Biochemist: The target is the STAS domain protein of the sulfate transporter/antisigma-factor antagonist family from Pirellulaceae: MSNLGSSPVNHSNQNHRDPSIEKGPCSNNGSEQTVTCSTQQLNSLKNARKLSQELVRWMRRQTESQEQSSQSVQTLKLDLGGVDRLSSVGVNELIEINRKARKMGVKLILTEVGEAVQEVFAVTRLERMFHVVNTSPS

The starting design is a 65-residue minibinder: NKEEEAKAFLKEFQEKMNSWTDDEEDFEDLLRFLLDHNVGFNFYVENGKLYIYDDDDKLIEVIEL

Modelled complex:
């Protein structure tokens, strides 16, 4: 038992360790974040803009954290497994998220892209813009 | 007609993506194109067909791909 720090008597320590950790979860790689999207989040203008704003805030906080520590490449994975339909609104929002990620130096990867969305990407040729990574090989 | 509009939209989209270079001007051009097509429709692809619905989930058109 090497942590006697749980001394129940309250003398000690107000030595706050400031937790400079943001609320957003960091993935196992320390510089990777996964966010899950749904059909309703992408295909409603109101919800898609809210999602985009939250992602921009997260990317901004990562830039501040990078200044405090040595540095890490930031990767944002969007899990589209819950997206089975994509409208022109949803296409526009994905393009805007990608544009903003590029401007902030964040790499955007789309994962778990279902057949319906893949066919929309094929018909529009958006696969030339997006990095799609399937995680279900062998 | 609606089918002709959908086909013209997709053809122009493909042409923009065929010349895509990831430049900021390309992003602005594509996003303006999408805004100009304020048609308020959703599409879904299955079995080589494109299904187009309006904002009320009413089927507007089915296009063979």

Where do they meet?

Structural biologist: Mainly on a helical surface of the target, where hydrophobic I95, V120, V123, L126 and M129 lie beside basic R99, R102, K103, R125 and R128. Any residue numbered above 65 is the target's; lower numbers are the binder's unless I say otherwise. The binder's first helix covers V123 to M129, its second follows I95 to K103, and its first strand reaches S87 and V120. These structures and all binding effects are computed, with no experimental test behind them.

Biochemist: Each round is compared with the baseline, the best design so far. What do the swaps E24A, F41M, F43H and L65E do to the starting design?

Structural biologist: They are expected to reduce affinity sharply, and no reliable binding mode emerges. Alanine cannot keep E24's salt bridges to R99 and K103, while polar side chains replace F43 and L65, which lie against V120 and V123. Any of these could be responsible. The starting design remains the baseline.

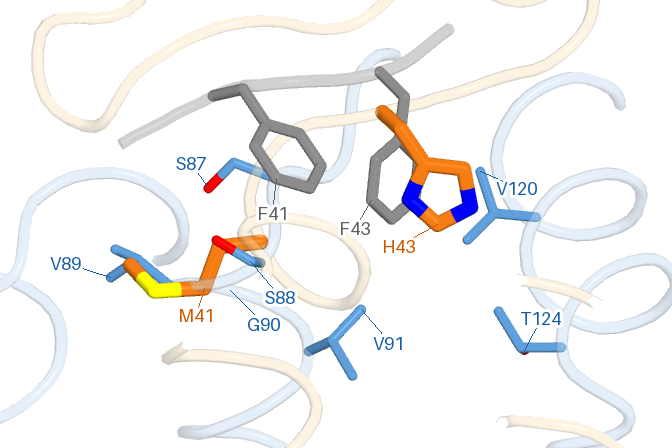
F43H and F41M are overlaid on the baseline pose near target S87, S88 and V120, with old side chains gray, new ones orange and target residues blue. Each close-up shows one of several predicted models, with close polar atoms joined by dashes; the text counts only contacts that most of the models share.

Biochemist: What about N1S, Q14I, F27Y and F41Y?

Structural biologist: This set is expected to enhance affinity and becomes the baseline. In the second helix, Y27 keeps phenylalanine's contacts with I95, R99, R102 and M129 and adds a hydrogen bond to N98. I14 trades glutamine's hydrogen bond to the V123 backbone for packing against V123 and T124. Loop residue 41, previously just grazing the target, now hydrogen-bonds to S88 through its backbone, and D22 gains a salt bridge to R102. Position 1 makes no lasting contact. The gain cannot be assigned to one swap.

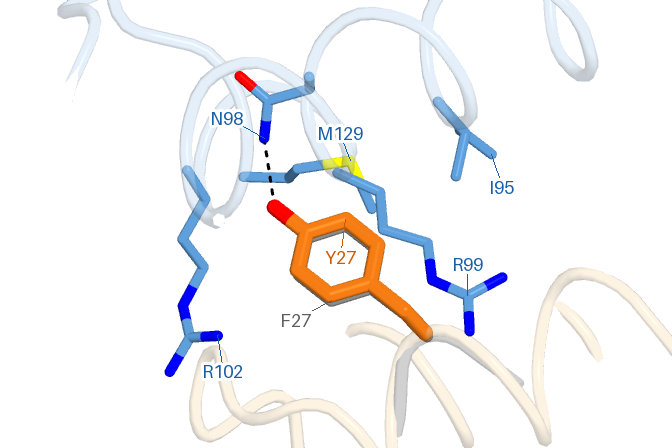
F27Y is shown with target I95, N98, R99, R102 and M129.

Biochemist: And D23W, E24Q, F43I and E46K?

Structural biologist: A large reduction in affinity is expected, with the binder's placement uncertain. D23 and E46 only brush the target. E24Q, however, removes the charge facing R99 and K103, and F43I removes a strand ring that rests against S87, S88 and V120, so those are plausible causes.

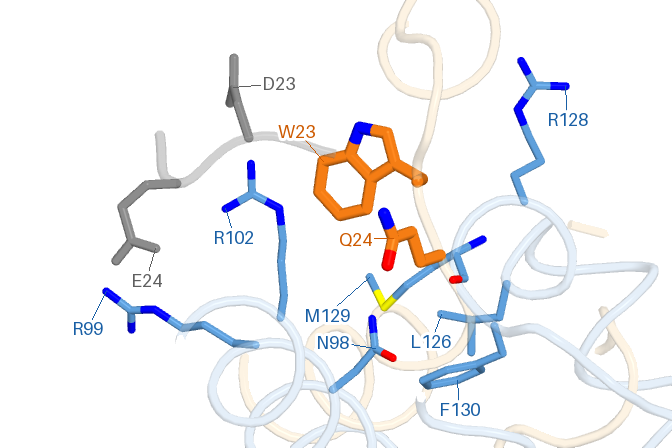
D23W and E24Q are overlaid on the baseline pose, with target R99, R102 and M129.

Biochemist: How do Y27Q, L34S, N42E and F43V fare?

Structural biologist: They are expected to reduce affinity greatly, leaving no dependable complex. The rings at 27 and 43 disappear, as does the leucine against N92, so lost hydrophobic packing is a likely explanation. The effect of placing glutamate near R85 cannot be separated out.

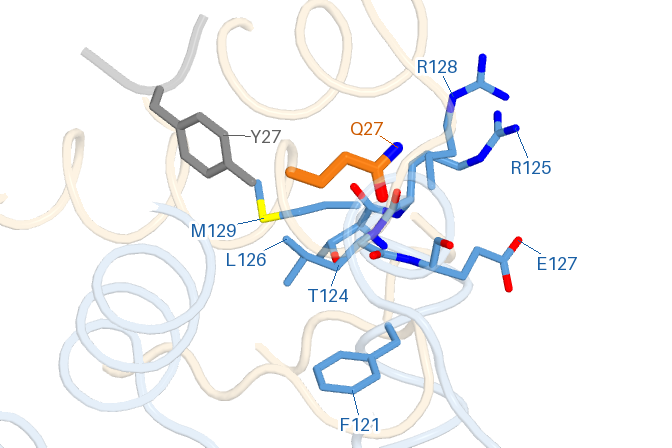
Y27Q is overlaid on the baseline pose, with target L126, R128 and M129.

Biochemist: What happens with F13Y, L30F, E46K and L65F?

Structural biologist: Predicted affinity is much reduced, and the new contacts are uncertain. F13 nestles against V91, T124 and L126, where an added hydroxyl may lack a partner. The leucines touching I95 and V123 both become rings, which might crowd the fit.

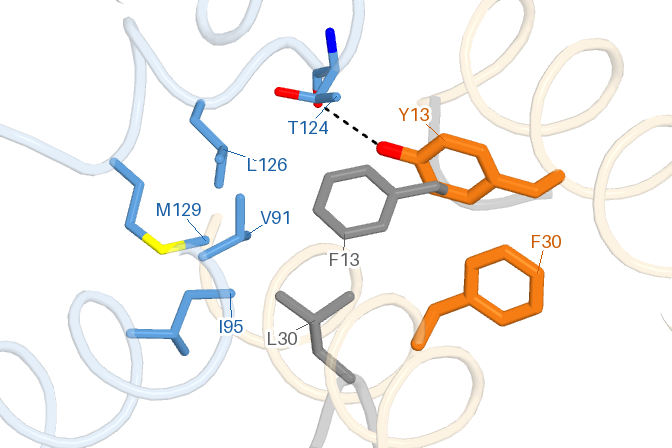
F13Y and L30F appear with target V91, I95, T124 and L126.

Biochemist: And L10Y, N18D, E46K and L65V?

Structural biologist: These are expected to enhance affinity greatly, and all four enter the baseline. In the first helix, N18's hydrogen bond to R125 gives way to salt bridges from D18 to R125 and R128, a natural match of charges. L10 only skims T124, whereas Y10 hydrogen-bonds to the V123 backbone. V65 keeps the V123 contact, and K46 has no steady partner. Elsewhere, N42 gains a hydrogen bond to R85, I14 reaches R125 and V45 reaches V123. Positions 10 and 18 look influential, though neither is isolated.

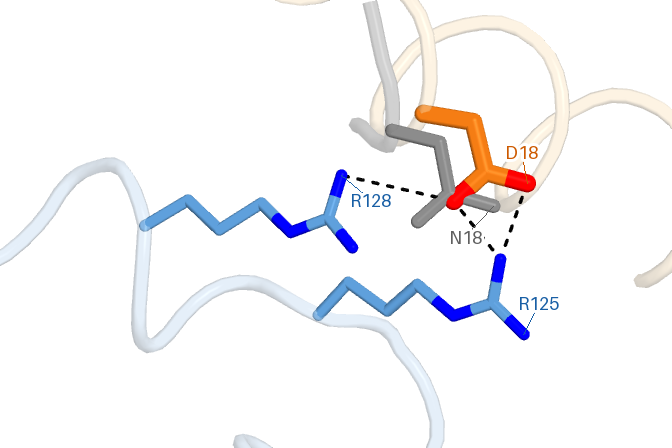
N18D is shown beside target R125 and R128.

Biochemist: From there, what do M17F, Y27R, L30N and L31F do?

Structural biologist: They are expected to reduce affinity severely, and the binder finds no convincing position. A rigid ring replaces flexible M17 against R125, L126 and M129. Y27R brings positive charge toward R99 and R102, and both leucines covering I95 change. Shape and charge may both suffer.

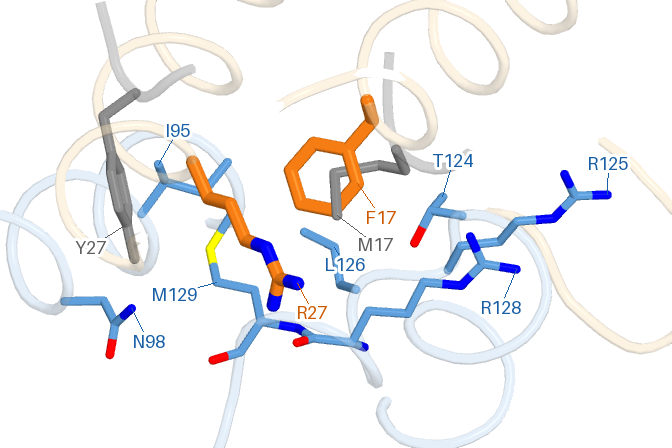
M17F and Y27R are overlaid on the baseline pose, with target I95, N98, L126 and M129.

Biochemist: What about I14T, W20F, D23S and Y41F?

Structural biologist: Affinity is expected to stay about level, so the baseline stands. T14 still touches T124 and R125, F20 still meets M129, and S23 remains marginal. F41 retains the backbone hydrogen bonds to S88, suggesting that the tyrosine hydroxyl is dispensable there.

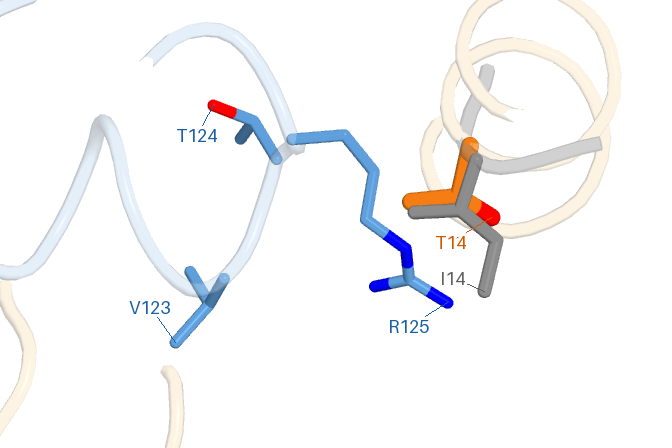
I14T appears with target V123, T124 and R125.

Biochemist: And D18N, D22A, Y41L and V65M?

Structural biologist: The prediction is strongly reduced affinity, without a trustworthy pose. Neutralizing D18 and D22 removes the charges paired with R125, R128 and R102. Yet earlier baselines dock with N18, so that reversal seems an incomplete explanation. The swaps beside S88 and V123 may also contribute.

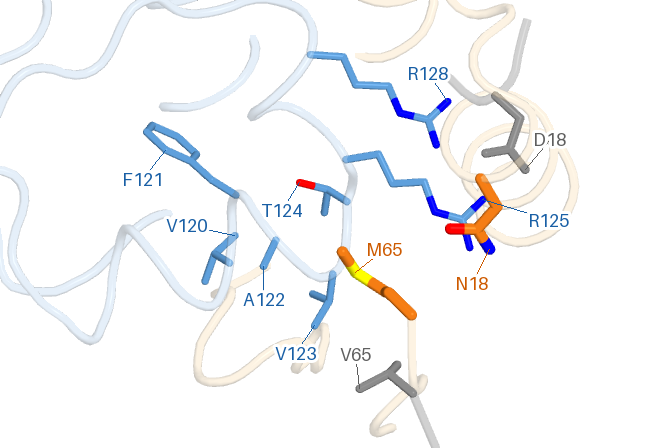
D18N and V65M are overlaid on the baseline pose, with target V123, R125 and R128.

Biochemist: How about Y27F, Y41W, V45L and K46E?

Structural biologist: This round is expected to reduce affinity substantially, although the binder still docks. F27 keeps its packing but loses the N98 hydrogen bond. W41 loses the backbone-to-backbone bond with S88, L45 loses V120, and N42 no longer bonds to R85. Position 46 stays out of contact. Several modest losses may add up.

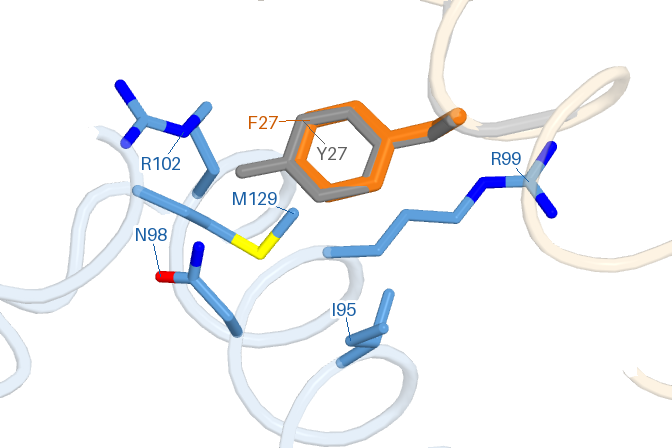
Y27F is shown among target I95, N98, R99, R102 and M129.

Biochemist: What comes of D23S, D36G, N38P and V65P?

Structural biologist: Expected affinity is greatly reduced. P38 gives up asparagine's hydrogen bond to S88, although P65 still touches V123. F13 loses V91 and L126, and L31 loses E96, while Y10 and Y44 gain packing. Glycine in the second helix and proline in the following loop may disturb the backbone enough to explain these distant changes.

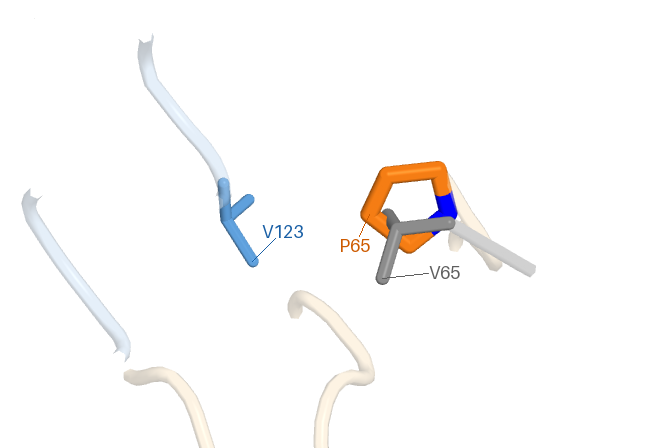
V65P appears beside target V123.

Biochemist: And M17A, E24Y, L31M and V65T?

Structural biologist: They too are expected to reduce affinity sharply, with the complex unresolved. Alanine probably cannot fill M17's space against R125, L126 and M129, and tyrosine lacks E24's charge. Those changes obscure any effect of the subtler swaps at 31 and 65.

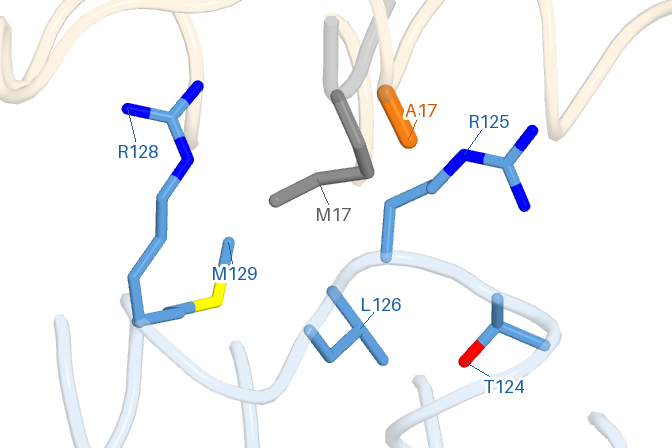
M17A is shown with target R125, L126, R128 and M129.

Biochemist: What do D18W, W20L, N42D and V45M give?

Structural biologist: A steep reduction in predicted affinity, and no credible docking. Tryptophan cannot replace D18's salt bridges. L20 offers M129 less surface, while M45 may be too long for valine's place against E119, V120 and V123. D42 could in principle pair with R85, but nothing here shows that.

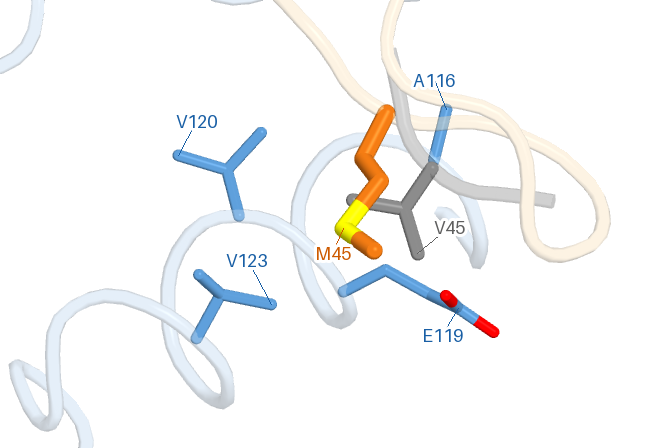
V45M appears with target A116, E119, V120 and V123.

Biochemist: How do E24N, Y27W, L31E and Y41H compare?

Structural biologist: They are expected to reduce affinity heavily, and their contacts cannot be read reliably. L31 lies against I95, E96 and R99, so glutamate would put charge beside both a hydrophobic side chain and another acid. Losing E24's charge and enlarging the ring at 27 could compound that; H41's part is unclear.

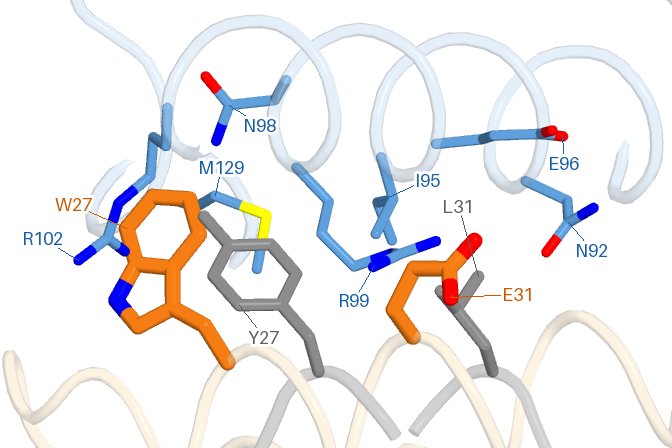
Y27W and L31E are shown with target I95, E96, N98 and R99.

Biochemist: And F13T, E24Q, Y27V and L31M?

Structural biologist: Much reduced affinity is expected, with no settled arrangement. Small branched side chains replace the rings that cover V91 and L126 from the first helix and I95 and M129 from the second. That probably leaves gaps, and E24's charge is gone as well.

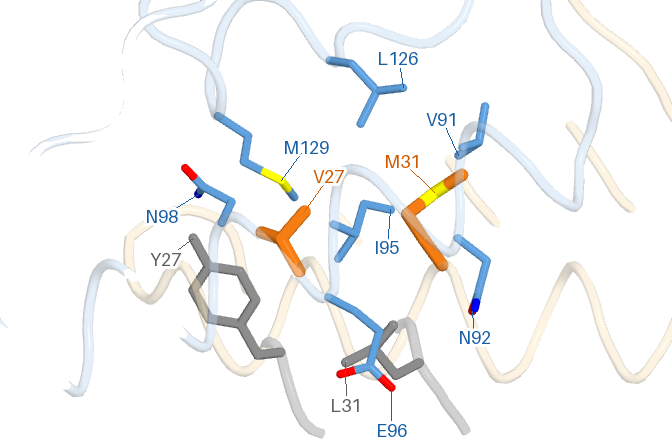
Y27V and L31M are overlaid on the baseline pose, with target I95, E96, N98 and M129.

Biochemist: What about E24D, E28L, L34E and Y41F?

Structural biologist: These are expected to reduce affinity markedly, leaving the pose in doubt. D24 keeps the charge but has less reach, and L28 cannot form a salt bridge, so R99 may lose both acidic partners. L34E also changes the packing at N92. Y41F is less suspect, since it is tolerated in an earlier round.

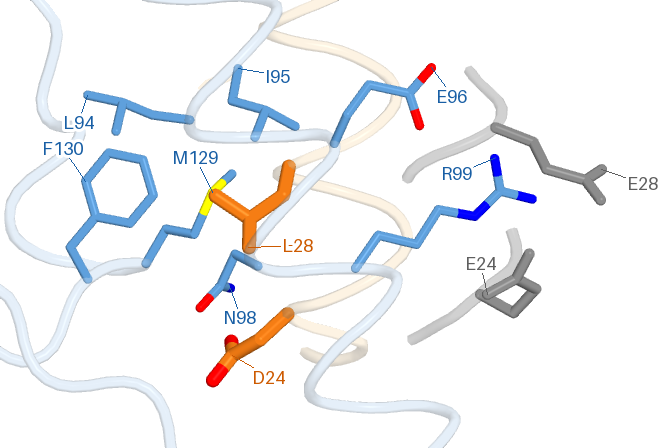
E24D and E28L are overlaid on the baseline pose, with target I95, E96 and R99.

Biochemist: What happens with M17F, Y27F, L34F and F43Y?

Structural biologist: Modelled affinity is far lower, and no clear binding mode appears. F27 lacks the hydroxyl for N98, and the other swaps add bulk at existing contacts with L126, N92 and V120. Extra aromatic surface apparently does not substitute for fit.

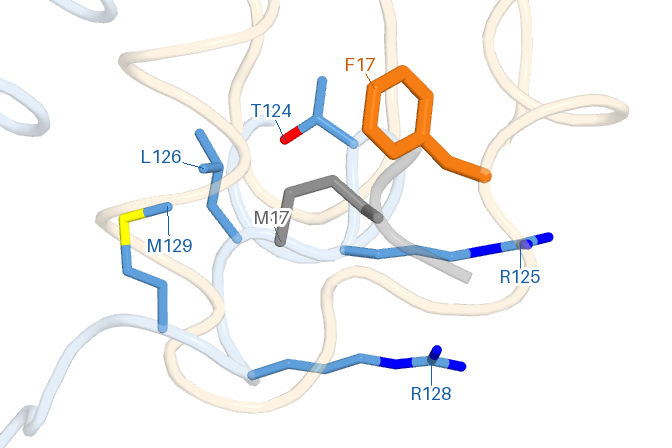
M17F is overlaid on the baseline pose, with target R125, L126 and M129.

Biochemist: And M17Q, E24W, E28Y and L31R?

Structural biologist: The set is expected to reduce affinity greatly, and the binder shifts. Q17 touches V123 instead of R125, L126 and M129. W24 meets R102 and Y28 has no steady partner, so their salt bridges are gone. R31 pairs with E96 and N42 finds new hydrogen bonds, but Y10 loses its bond and F13 loses V91 and L126. The new polar contacts seem unable to compensate.

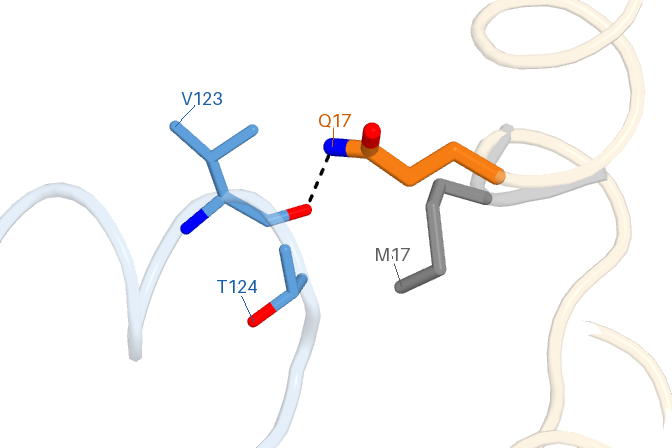
M17Q is shown near target V123 and T124, with the old binder overlaid on the new pose.

Biochemist: How do D18E, D22E, G40S and K46Y fare?

Structural biologist: Affinity is expected to be essentially unchanged, and the baseline stays. E18 keeps the salt bridge to R125 but not R128, and E22 keeps only its backbone hydrogen bond to R102. Positions 40 and 46 remain peripheral. The two lost bridges therefore appear dispensable in this combination.

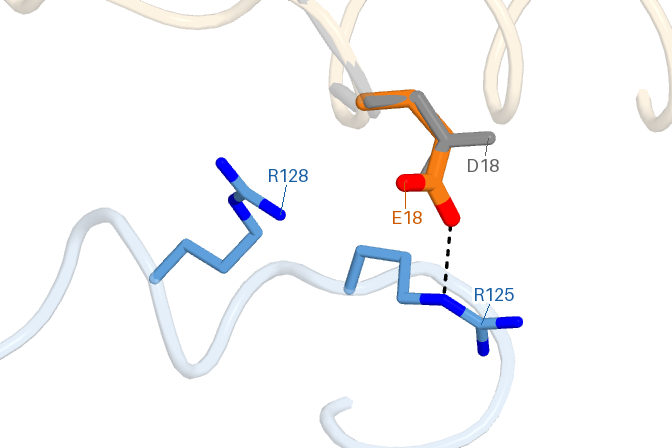
D18E appears beside target R125 and R128.

Biochemist: Which design comes out best overall?

Structural biologist: The one carrying N1S, Q14I, F27Y and F41Y from round two, plus L10Y, N18D, E46K and L65V from round six. Together they are expected to enhance affinity greatly over the start, and the interface is predicted with confidence.

Its sequence is: SKEEEAKAFYKEFIEKMDSWTDDEEDYEDLLRFLLDHNVGYNFYVKNGKLYIYDDDDKLIEVIEV

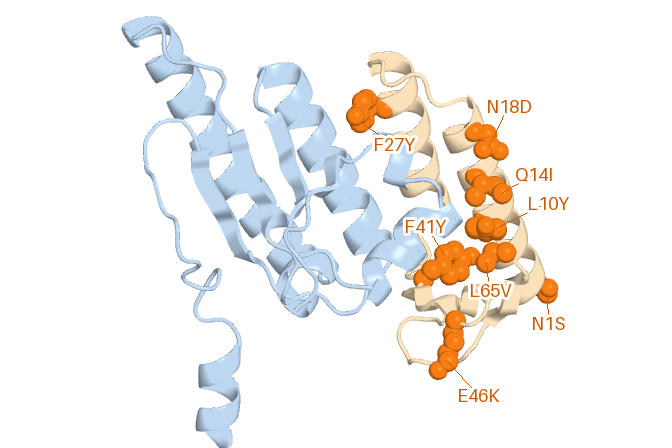
The whole complex shows the target in pale blue and the binder in pale orange, with side chains that differ from the start as orange spheres.

Biochemist: So what does this target want from a binder?

Structural biologist: The predictions favor a closely fitted hydrophobic center edged with acids. F13 and M17 cover the L126 region, while Y27, L30 and L31 surround I95. Acids at 18 and 22 face R125, R128 and R102, and glutamates at 24 and 28 serve the R99 and K103 patch. Tyrosines at 10 and 27 add hydrogen bonds to V123 and N98. Alongside, the backbones of aromatic residues 41 and 43 pair with S88 and L86, N38 and N42 bond to S88 and R85, and valines at 45 and 65 meet V123.

The predictions disfavor sets that shrink, enlarge or charge the central side chains, strip the acids facing R99, or put glycine and proline at 36 and 38. Positions 14, 20, 23 and 46 look more forgiving. Because every round combines swaps, these preferences for individual positions remain inferences.